The most distinctive residue of this site was a glutamate that hydrogen-bonded to the binder's backbone, right beside a hydrophobic patch. It belonged to a retrotransposon gag domain-containing protein from Stephania, possibly just one domain of it, and the binder was a 90-residue minibinder. Every structure and binding effect here was computed, and none was observed in an experiment.

Target sequence: MSEAAKMVKDFMRFNPTYFTGVSDPEVAGRWLMTHRRLHQLLEVPEADQARISGYCLRGQAAVWWTTYTDIHSTPSTWAEFRQSFLDEYIPTEVQLRLREQFLGLRQGTMSVSQYMDRFRYLMMYAMDVANSERLQIYYFIRGLDERIGGVIVATGARRYDCL

Starting binder: MEEERTFEIPIPPLDDEDEDDVEELAVIIIILLLSKAGIKSLTVETDNASIKVTREGNTVQAEIKGKEVDWLDILMSILKVAEEKQEKEQ

Here is the predicted structure of the unmutated complex.
């Protein structure tokens, strides 16, 4: 069995989610996030990730994918795939609005789990600013509510005197 | 009662630095989160890394084994533990 065929087989055994072409930013963003994480878990080479995820495009999304790859070739980076996918299904103004929501994201009244889920989802629309792990950590911590560390209020400023 | 404050962690110039700088930042954040939760020791195991942090009074020791550590996932995991601990302290 070729390495390419084994890679697809291993990916499909995890029952990856399918996308049918719904213009819903949460559905589209979650699909991309879930697939990227599965590629990372299975150590799929980046050059193969779009091709393999393309097998999970159904309905109208399969039609789009066939047309897109006939014209443009299969993307060799996840960033190209993600942006092409989003541009097809999510209007630019919606994408920009979600990017702004990421930049303003605060935990507020959300639980930690809700904040984490929201952070991961919105980050898909802000990969141009959250393009390094250091920046991702920065934005994540910046948005944390002091409710988690309510008992640290008096010491927080001292710990960060390097301002 | 202590006054609530947000914290800001300085981020040095990113493009010139490598994984060591991210590791240093993440360890500092882990220490702060453990201190907030009153946790003295924590071990986090991932598919490709093991991180053990131990706090003894005013000293903290961290052992990090592995490569390509996903620091964001580790921080999120620790944050869940810290939140659970604080919720139990009625």
């Amino acid at each position: 069995m070729s390495e390419a065929a084994k890679m697809v087989k291993d990916f499909m055994r995890f029952n990856p989610t399918y996308f049918t072409g719904v213009s819903d930013p949460e559905v589209a963003g979650r699909w991309l996030m879930t697939h990227r994480r599965l590629h990372q878990l299975l150590e799929v080479p980046e050059a193969d990730q779009a091709r393999i995820s393309g097998y999970c495009l159904r309905g109208q999304a399969a039609v789009w994918w066939t047309t897109y790859t006939d014209i443009h070739s299969t993307p060799s980076t996840w960033a190209e795939f993600r942006q092409s996918f989003l541009d097809e299904y999510i209007p630019t103004e919606v994408q920009l609005r979600l990017r702004e929501q990421f930049l303003g994201l605060r935990q507020g009244t959300m639980s930690v789990s809700q904040y984490m889920d929201r952070f991961r989802y919105l980050m898909m629309y802000a990969m141009d600013v959250a393009n390094s792990e250091r920046l991702q950590i920065y934005y994540f911590i910046r948005g944390l509510d002091e409710r988690i560390g309510g008992v640290i209020v008096a010491t927080g400023a001292r710990r960060y005197d390097c301002l | 009662m202590e006054e609530e404050r947000t914290f800001e962690i300085p981020i040095p110039p990113l493009d010139d630095e490598d994984e060591d700088d991210v590791e240093e930042l993440a360890v500092i954040i882990i220490i702060l989160l453990l201190s907030k939760a009153g946790i003295k020791s924590l071990t986090v195991e991932t598919d490709n890394a093991s991180i053990k942090v131990t706090r003894e009074g005013n000293t903290v020791q961290a052992e990090i084994k592995g490569k390509e550590v996903d620091w964001l996932d580790i921080l999120m995991s620790i944050l869940k533990v810290a939140e659970e601990k604080q919720e139990k302290e009625q």

That glutamate, target E133, initially met the backbone of binder W71 and L72 at the start of helix 2. Along that helix, L72, L75, M76 and L79 covered a patch including target M116, I137 and F140, while D73 formed a salt bridge with target R120. Each design edited the baseline, meaning the best binder so far, and every edited position belonged to the binder.

## Design 1

In V22Y/D47K/L75I, written V22->Y/D47->K/L75->I, the old V22 on helix 1 had rested on target E133 and R134, loop residue D47 had grazed target L41, and L75 had lain against target I137. The predicted effect was neutral, so the baseline stayed. In a shifted pose, Y22 kept the same partners, K47 met target E43 and I75 added target F140, with no net benefit.

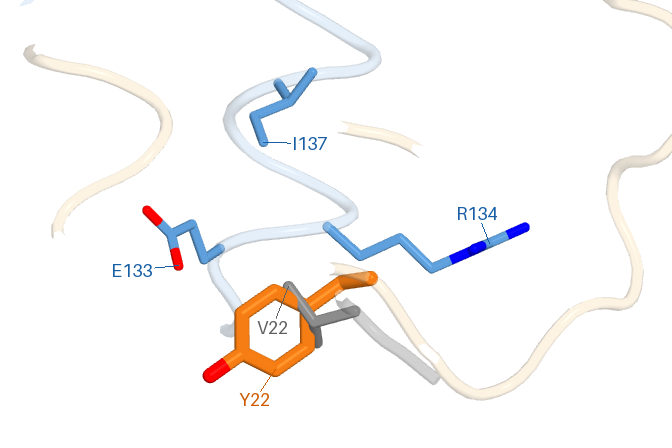
V22->Y near target E133, R134 and I137, with the old side chain gray, the new one orange and target residues blue. Only one of the repeated predictions is pictured each time, with dashes for its possible hydrogen bonds; the text goes by what most predictions agree on, which may be fewer bonds.

## Design 2

E8->F/L14->I changed two loop residues: E8 had no lasting target contact, and L14 brushed target R134. This scored level with the baseline and was not kept. The binder moved, but F8 found no partner and I14 only skimmed target L135, so the extra hydrophobic surface apparently went unused.

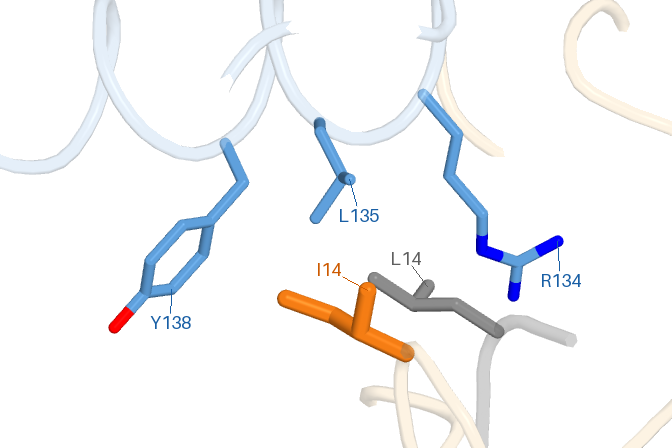
L14->I near target R134, L135 and Y138, with the old binder laid onto the new pose.

## Design 3

I9->M/L14->H altered the same loop, where I9 had lightly touched target Y160 and L14 target R134. Predicted binding was essentially unchanged, as was the baseline. After a change of pose, M9 leaned on target Y138 and H14 made no stable contact. Position 14 seemed fairly indifferent to side-chain chemistry.

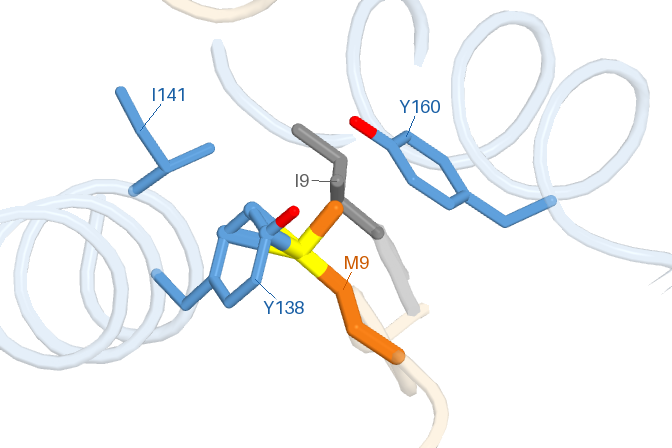
I9->M near target Y138, I141 and Y160.

## Design 4

F7->I/K80->F replaced a loop phenylalanine with no regular partner and a helix 2 lysine that skirted target V112, S113 and M116. The predicted effect was negative, and both edits were dropped. No reliable pose emerged. A rigid ring may have suited the edge of the patch less well than flexible lysine, but neither edit was tested alone.

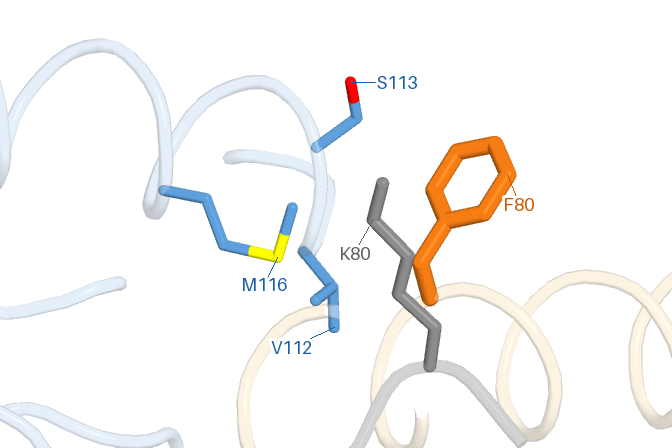
K80->F near target V112, S113 and M116.

## Design 5

With E4->Y/K36->I, the outgoing residues were E4, a loop residue free of steady contacts, and K36 on helix 1, which just reached target V151. The pair was expected neither to help nor to hurt and was set aside. In the altered pose, I36 settled against V151, Y4 grazed it, and binder D73 gained a salt bridge to target R37. Added contacts did not guarantee a better prediction.

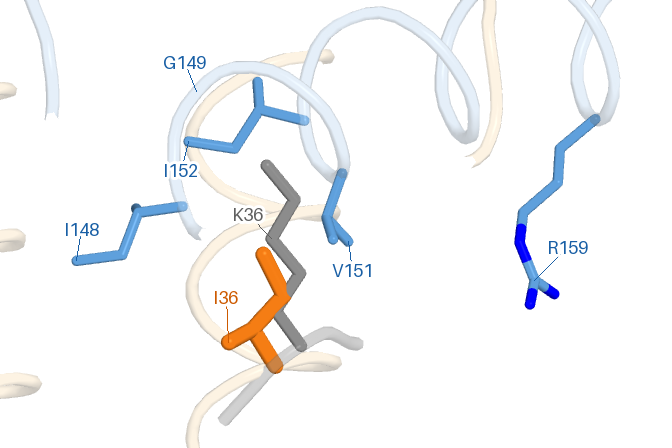
K36->I near target I148, V151, I152 and R159.

## Design 6

V22->A/L33->M edited helix 1, where V22 sat on target E133 and R134 and L33 had no consistent partner. It scored above the baseline and replaced it. A22 retained both contacts, M33 still had none, and the repositioned binder paired D73 with target R37. That bridge had also appeared in design 5 without benefit, so the contacts did not explain the gain. A smaller residue at 22 may have eased the fit.

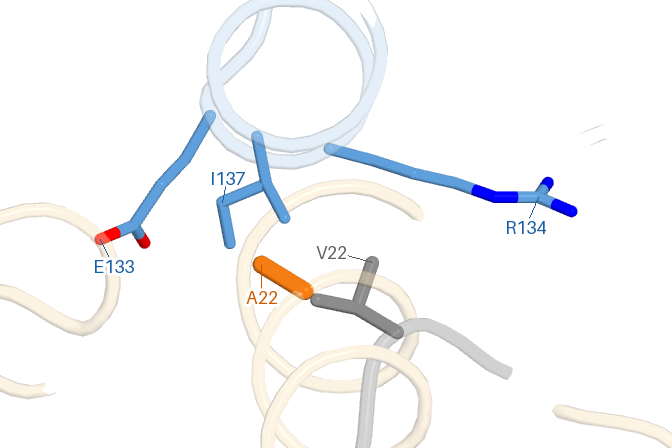
V22->A near target E133, R134 and I137.

## Design 7

Before M33->I/D73->Q/K80->I, M33 had no stable contact, D73 bridged target R37 and R120, and K80 lay on target M116. The combination was expected to hurt binding and was discarded. I33 remained unengaged and I80 kept M116, but Q73 only brushed R120. As the pose moved, binder L72 lost its backbone bond to target E133, M76 left target F119 and E83 left target S111. Removing a negative charge between two arginines was a plausible cause, though not an isolated one.

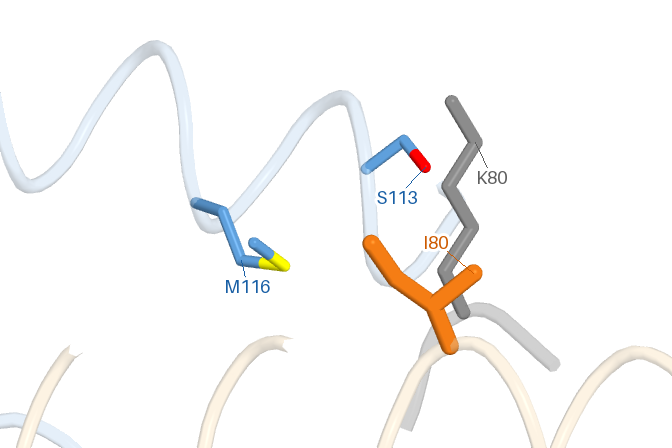
K80->I near target S113 and M116.

## Design 8

K36->H/K67->E exchanged two lysines: K36 now lacked a steady partner, and loop residue K67 lightly touched target E43. The predicted effect was negligible, leaving design 6 as the baseline. H36 skimmed target V151 and E67 made no lasting contact. The new pose lacked the contacts of binder D73 with target R37 and binder E83 with target S111, suggesting that both were dispensable.

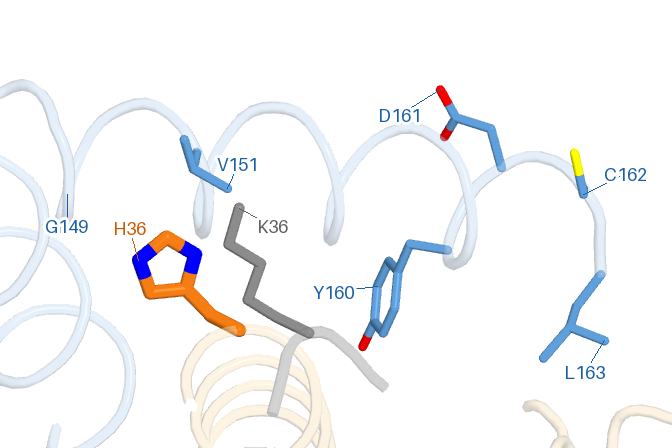
K36->H near target G149, V151 and Y160.

## Design 9

I29->V/L34->V/E83->S shortened three helical side chains. I29 had covered target I141 and I152, L34 had no regular contact, and E83 had rested on target S111 and V112, hydrogen-bonding to the V112 backbone. The result scored below the baseline and was not adopted. V29 kept only I141, V34 stayed unengaged, and S83 touched V112 without the bond. The shorter reach probably cost more than the shifted pose recovered by bringing binder L72 onto target M123 and L79 onto V112.

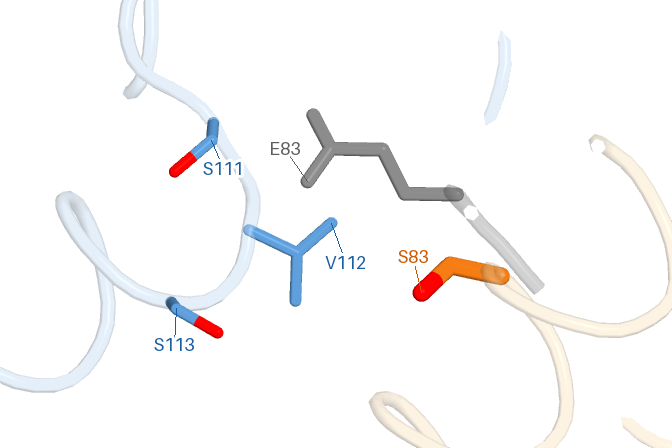
E83->S near target S111, V112 and S113.

## Design 10

L25->I/W71->Y involved both helices: L25 pressed on target I137, while W71 lay against target E133 and bonded to it through the backbone. The predicted effect was strongly negative, so neither edit survived. The complex had no dependable pose. Although both swaps looked conservative, a side chain branched nearer the backbone or a smaller ring could have disturbed the packing around E133 and I137.

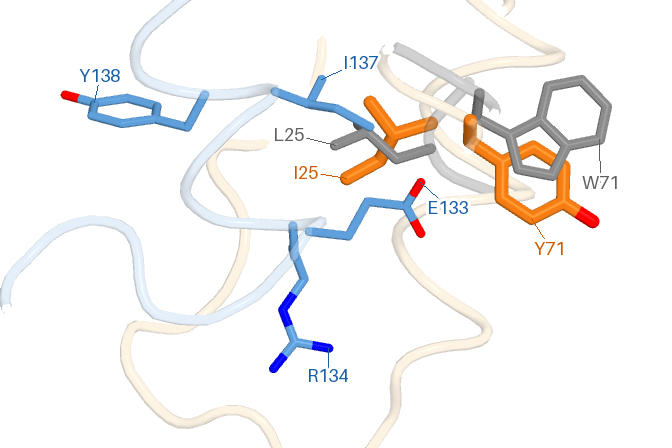
W71->Y/L25->I near target E133, R134, I137 and Y138.

## Design 11

L32->P/L34->F replaced two helix 1 leucines, of which L32 contacted target I152 and L34 had no fixed partner. This scored far below the baseline and was abandoned. With no trustworthy pose to inspect, proline was the likelier culprit, since it lacks the backbone NH that a helix needs. Crowding by F34 could not be excluded.

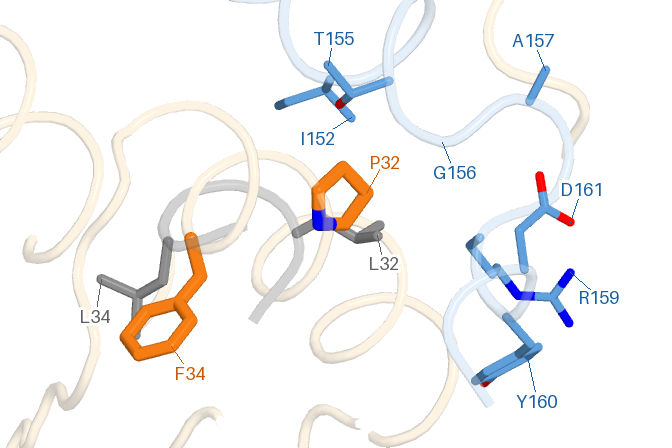
L32->P/L34->F near target I152, T155, R159 and Y160.

## Design 12

V69->G/L75->V/A82->V spanned helix 2 and the loop before it. V69 had grazed target E133, L75 had sat on target I137, and A82 had no persistent contact. The predicted effect was positive, making this the baseline.

In the adjusted pose, binder G69 and D70 both made backbone hydrogen bonds to E133, and D70 no longer held its like charge nearby. V75 moved onto target F140, while V82 remained free. Binder K36 gained target V151 and L72 gained target F119, although E83 lost target S111 and its bond to target V112. Glycine's flexibility may have let the start of the helix offer its NH groups to the glutamate, but the edits shared the credit.

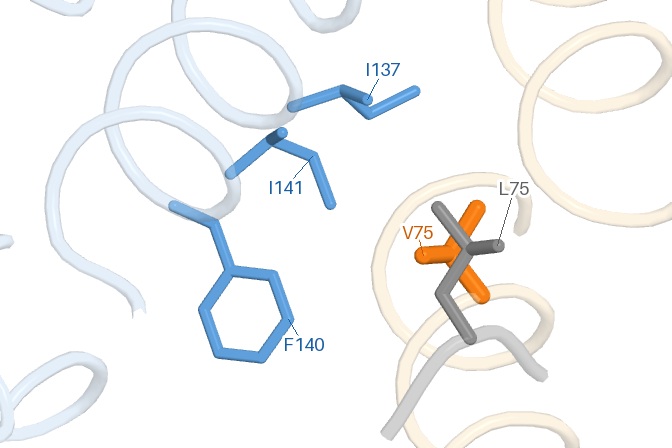
L75->V near target I137, F140 and I141.

## Design 13

In K36->R/L72->G/K80->R, the lysines had touched target V151 and M116 respectively, and L72 had nestled among target F119, M123, Q136, I137 and F140. These edits were expected to hurt severely and were rejected. No convincing pose remained. Both arginines preserved charge, so suspicion fell on glycine, which would have emptied a hydrophobic pocket and loosened the helix.

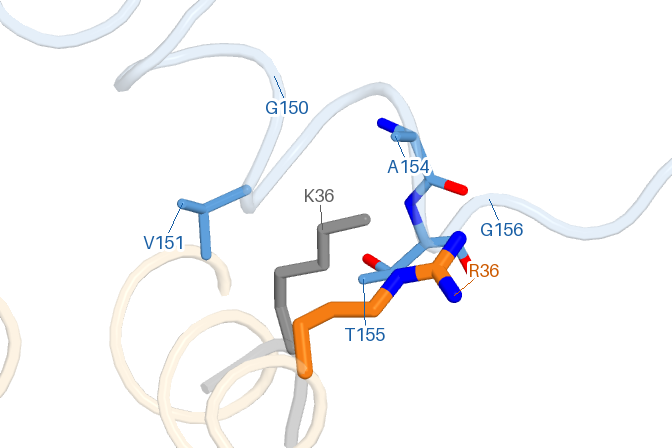
K36->R near target V151, A154 and T155, with the variant laid onto the earlier design's pose.

## Design 14

N48->Q/L72->F/D73->Y changed a loop asparagine with no stable partner, the leucine beside target F119, I137 and F140, and the aspartate paired with target R120. It fell far below the baseline in predicted binding and went no further. The pose was again unresolved. Phenylalanine may have overfilled a pocket that glycine had left empty, while tyrosine removed the charge facing R120; either could have been responsible.

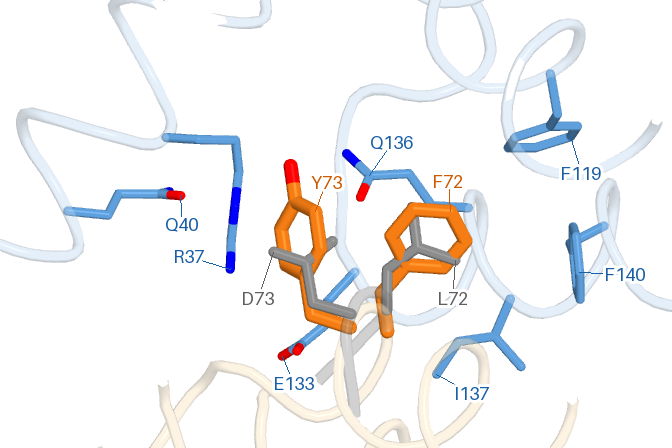
L72->F/D73->Y near target R37, F119, E133, I137 and F140.

## Design 15

E2->F/E56->D altered a loop position and one on strand 2, neither in steady contact with the target. The predicted effect was negative, and design 12 remained the baseline. Neither new residue found a partner, yet the pose changed. Binder L25 gained target Y138, K36 left target V151, and the backbone bonds from binder D21 to target R134 and G69 to target E133 disappeared. The contacts did not reveal how these edits caused that.

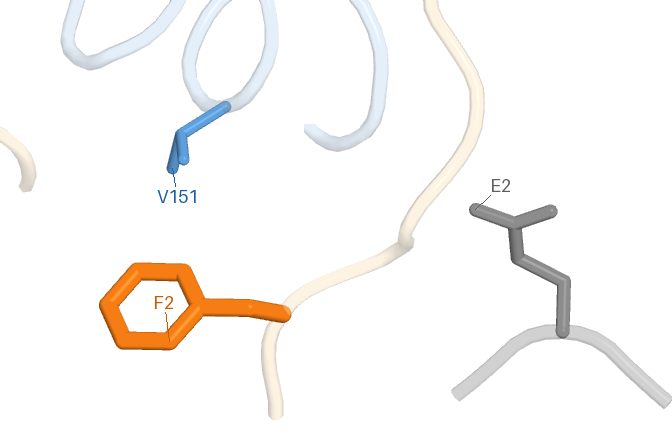
E2->F near target V151, with the old binder laid onto the new pose.

## Design 16

For E4->L/M33->R, E4 had no lasting contact, while M33 by now rested on target I152. The pair scored far below the baseline and was dropped. L4 reached target V151, and R33 lay on target I148 and formed a salt bridge with target D145. The displaced binder regained E83's bond to target V112 but lost D21's bond to target R134 and K36's contact with V151. The bridge may not have repaid the cost of putting a charge against hydrophobic surface, though L4 could also have contributed.

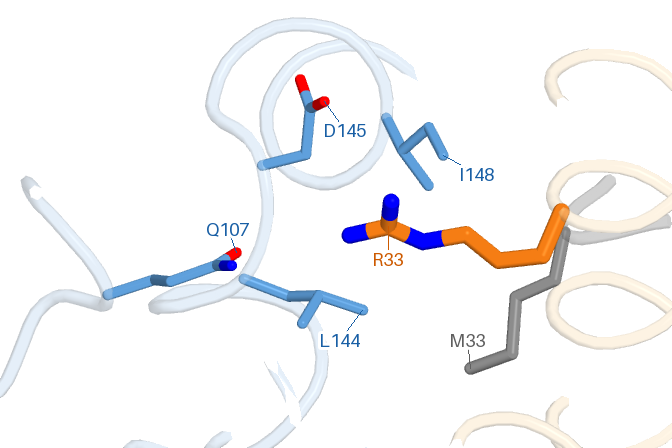
M33->R near target L144, D145 and I148, with the old binder laid onto the new pose.

## Design 17

L79->A/Q86->L edited the later turns of helix 2, where L79 covered target V112, M116, F140 and L144, and Q86 had no regular partner. The edits were expected to help and were kept. A79 retained only L144, and L86 lay against target R147, presumably along its hydrocarbon stem. The binder resettled, bringing M33 onto target I148, V75 onto target I141 and K80 onto V112, while D21 lost its bond to target R134 and L72 left target M123. Less bulk at 79 may have let the helix seat better, but its effect was not separated from that of L86.

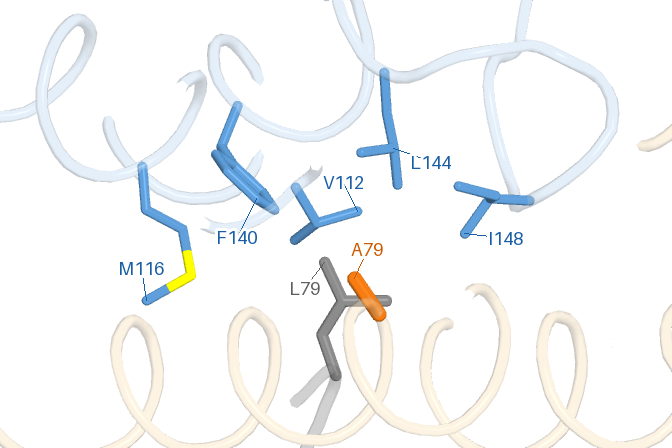
L79->A near target V112, M116, F140 and L144.

## What the predictions favored

Design 17 was the best overall, scoring far above the start with a confidently modelled interface. It carried V22->A/L33->M/V69->G/L75->V/L79->A/A82->V/Q86->L.

Final binder: MEEERTFEIPIPPLDDEDEDDAEELAVIIIILMLSKAGIKSLTVETDNASIKVTREGNTVQAEIKGKEGDWLDIVMSIAKVVEEKLEKEQ

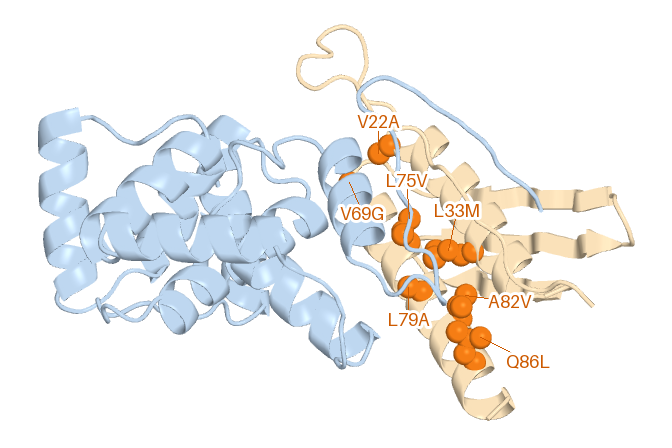
The final complex, with the target pale blue, the binder pale orange and side chains that differed from the start as orange spheres.

The predictions favored a binder whose backbone at G69 through L72 hydrogen-bonded to target E133, with glycine leading into the helix and tryptophan at 71. On the hydrophobic patch, they favored leucine at 72 against target I137 and F140, and methionine at 76 against target M116 and F119. Smaller residues fitted at 75, 79 and 22, although none was tested alone.

Helix 1 contributed aliphatic side chains, with L25 on target I137, I29 on target I141, and L32 and M33 on target Y160 and I148. Around the rim, the favored pattern was an acid at 73 facing target R37 and R120, lysine at 80 and glutamate at 83 beside target V112, and hydrophobic V82 and L86 against target I148 and R147.

The edits to avoid, judging from combinations predicted to bind worse, were glycine or phenylalanine at 72, loss of the charge at 73, proline within helix 1 and arginine at 33. Shortening 29 and 83, or replacing L25, W71 or K80, also warranted caution.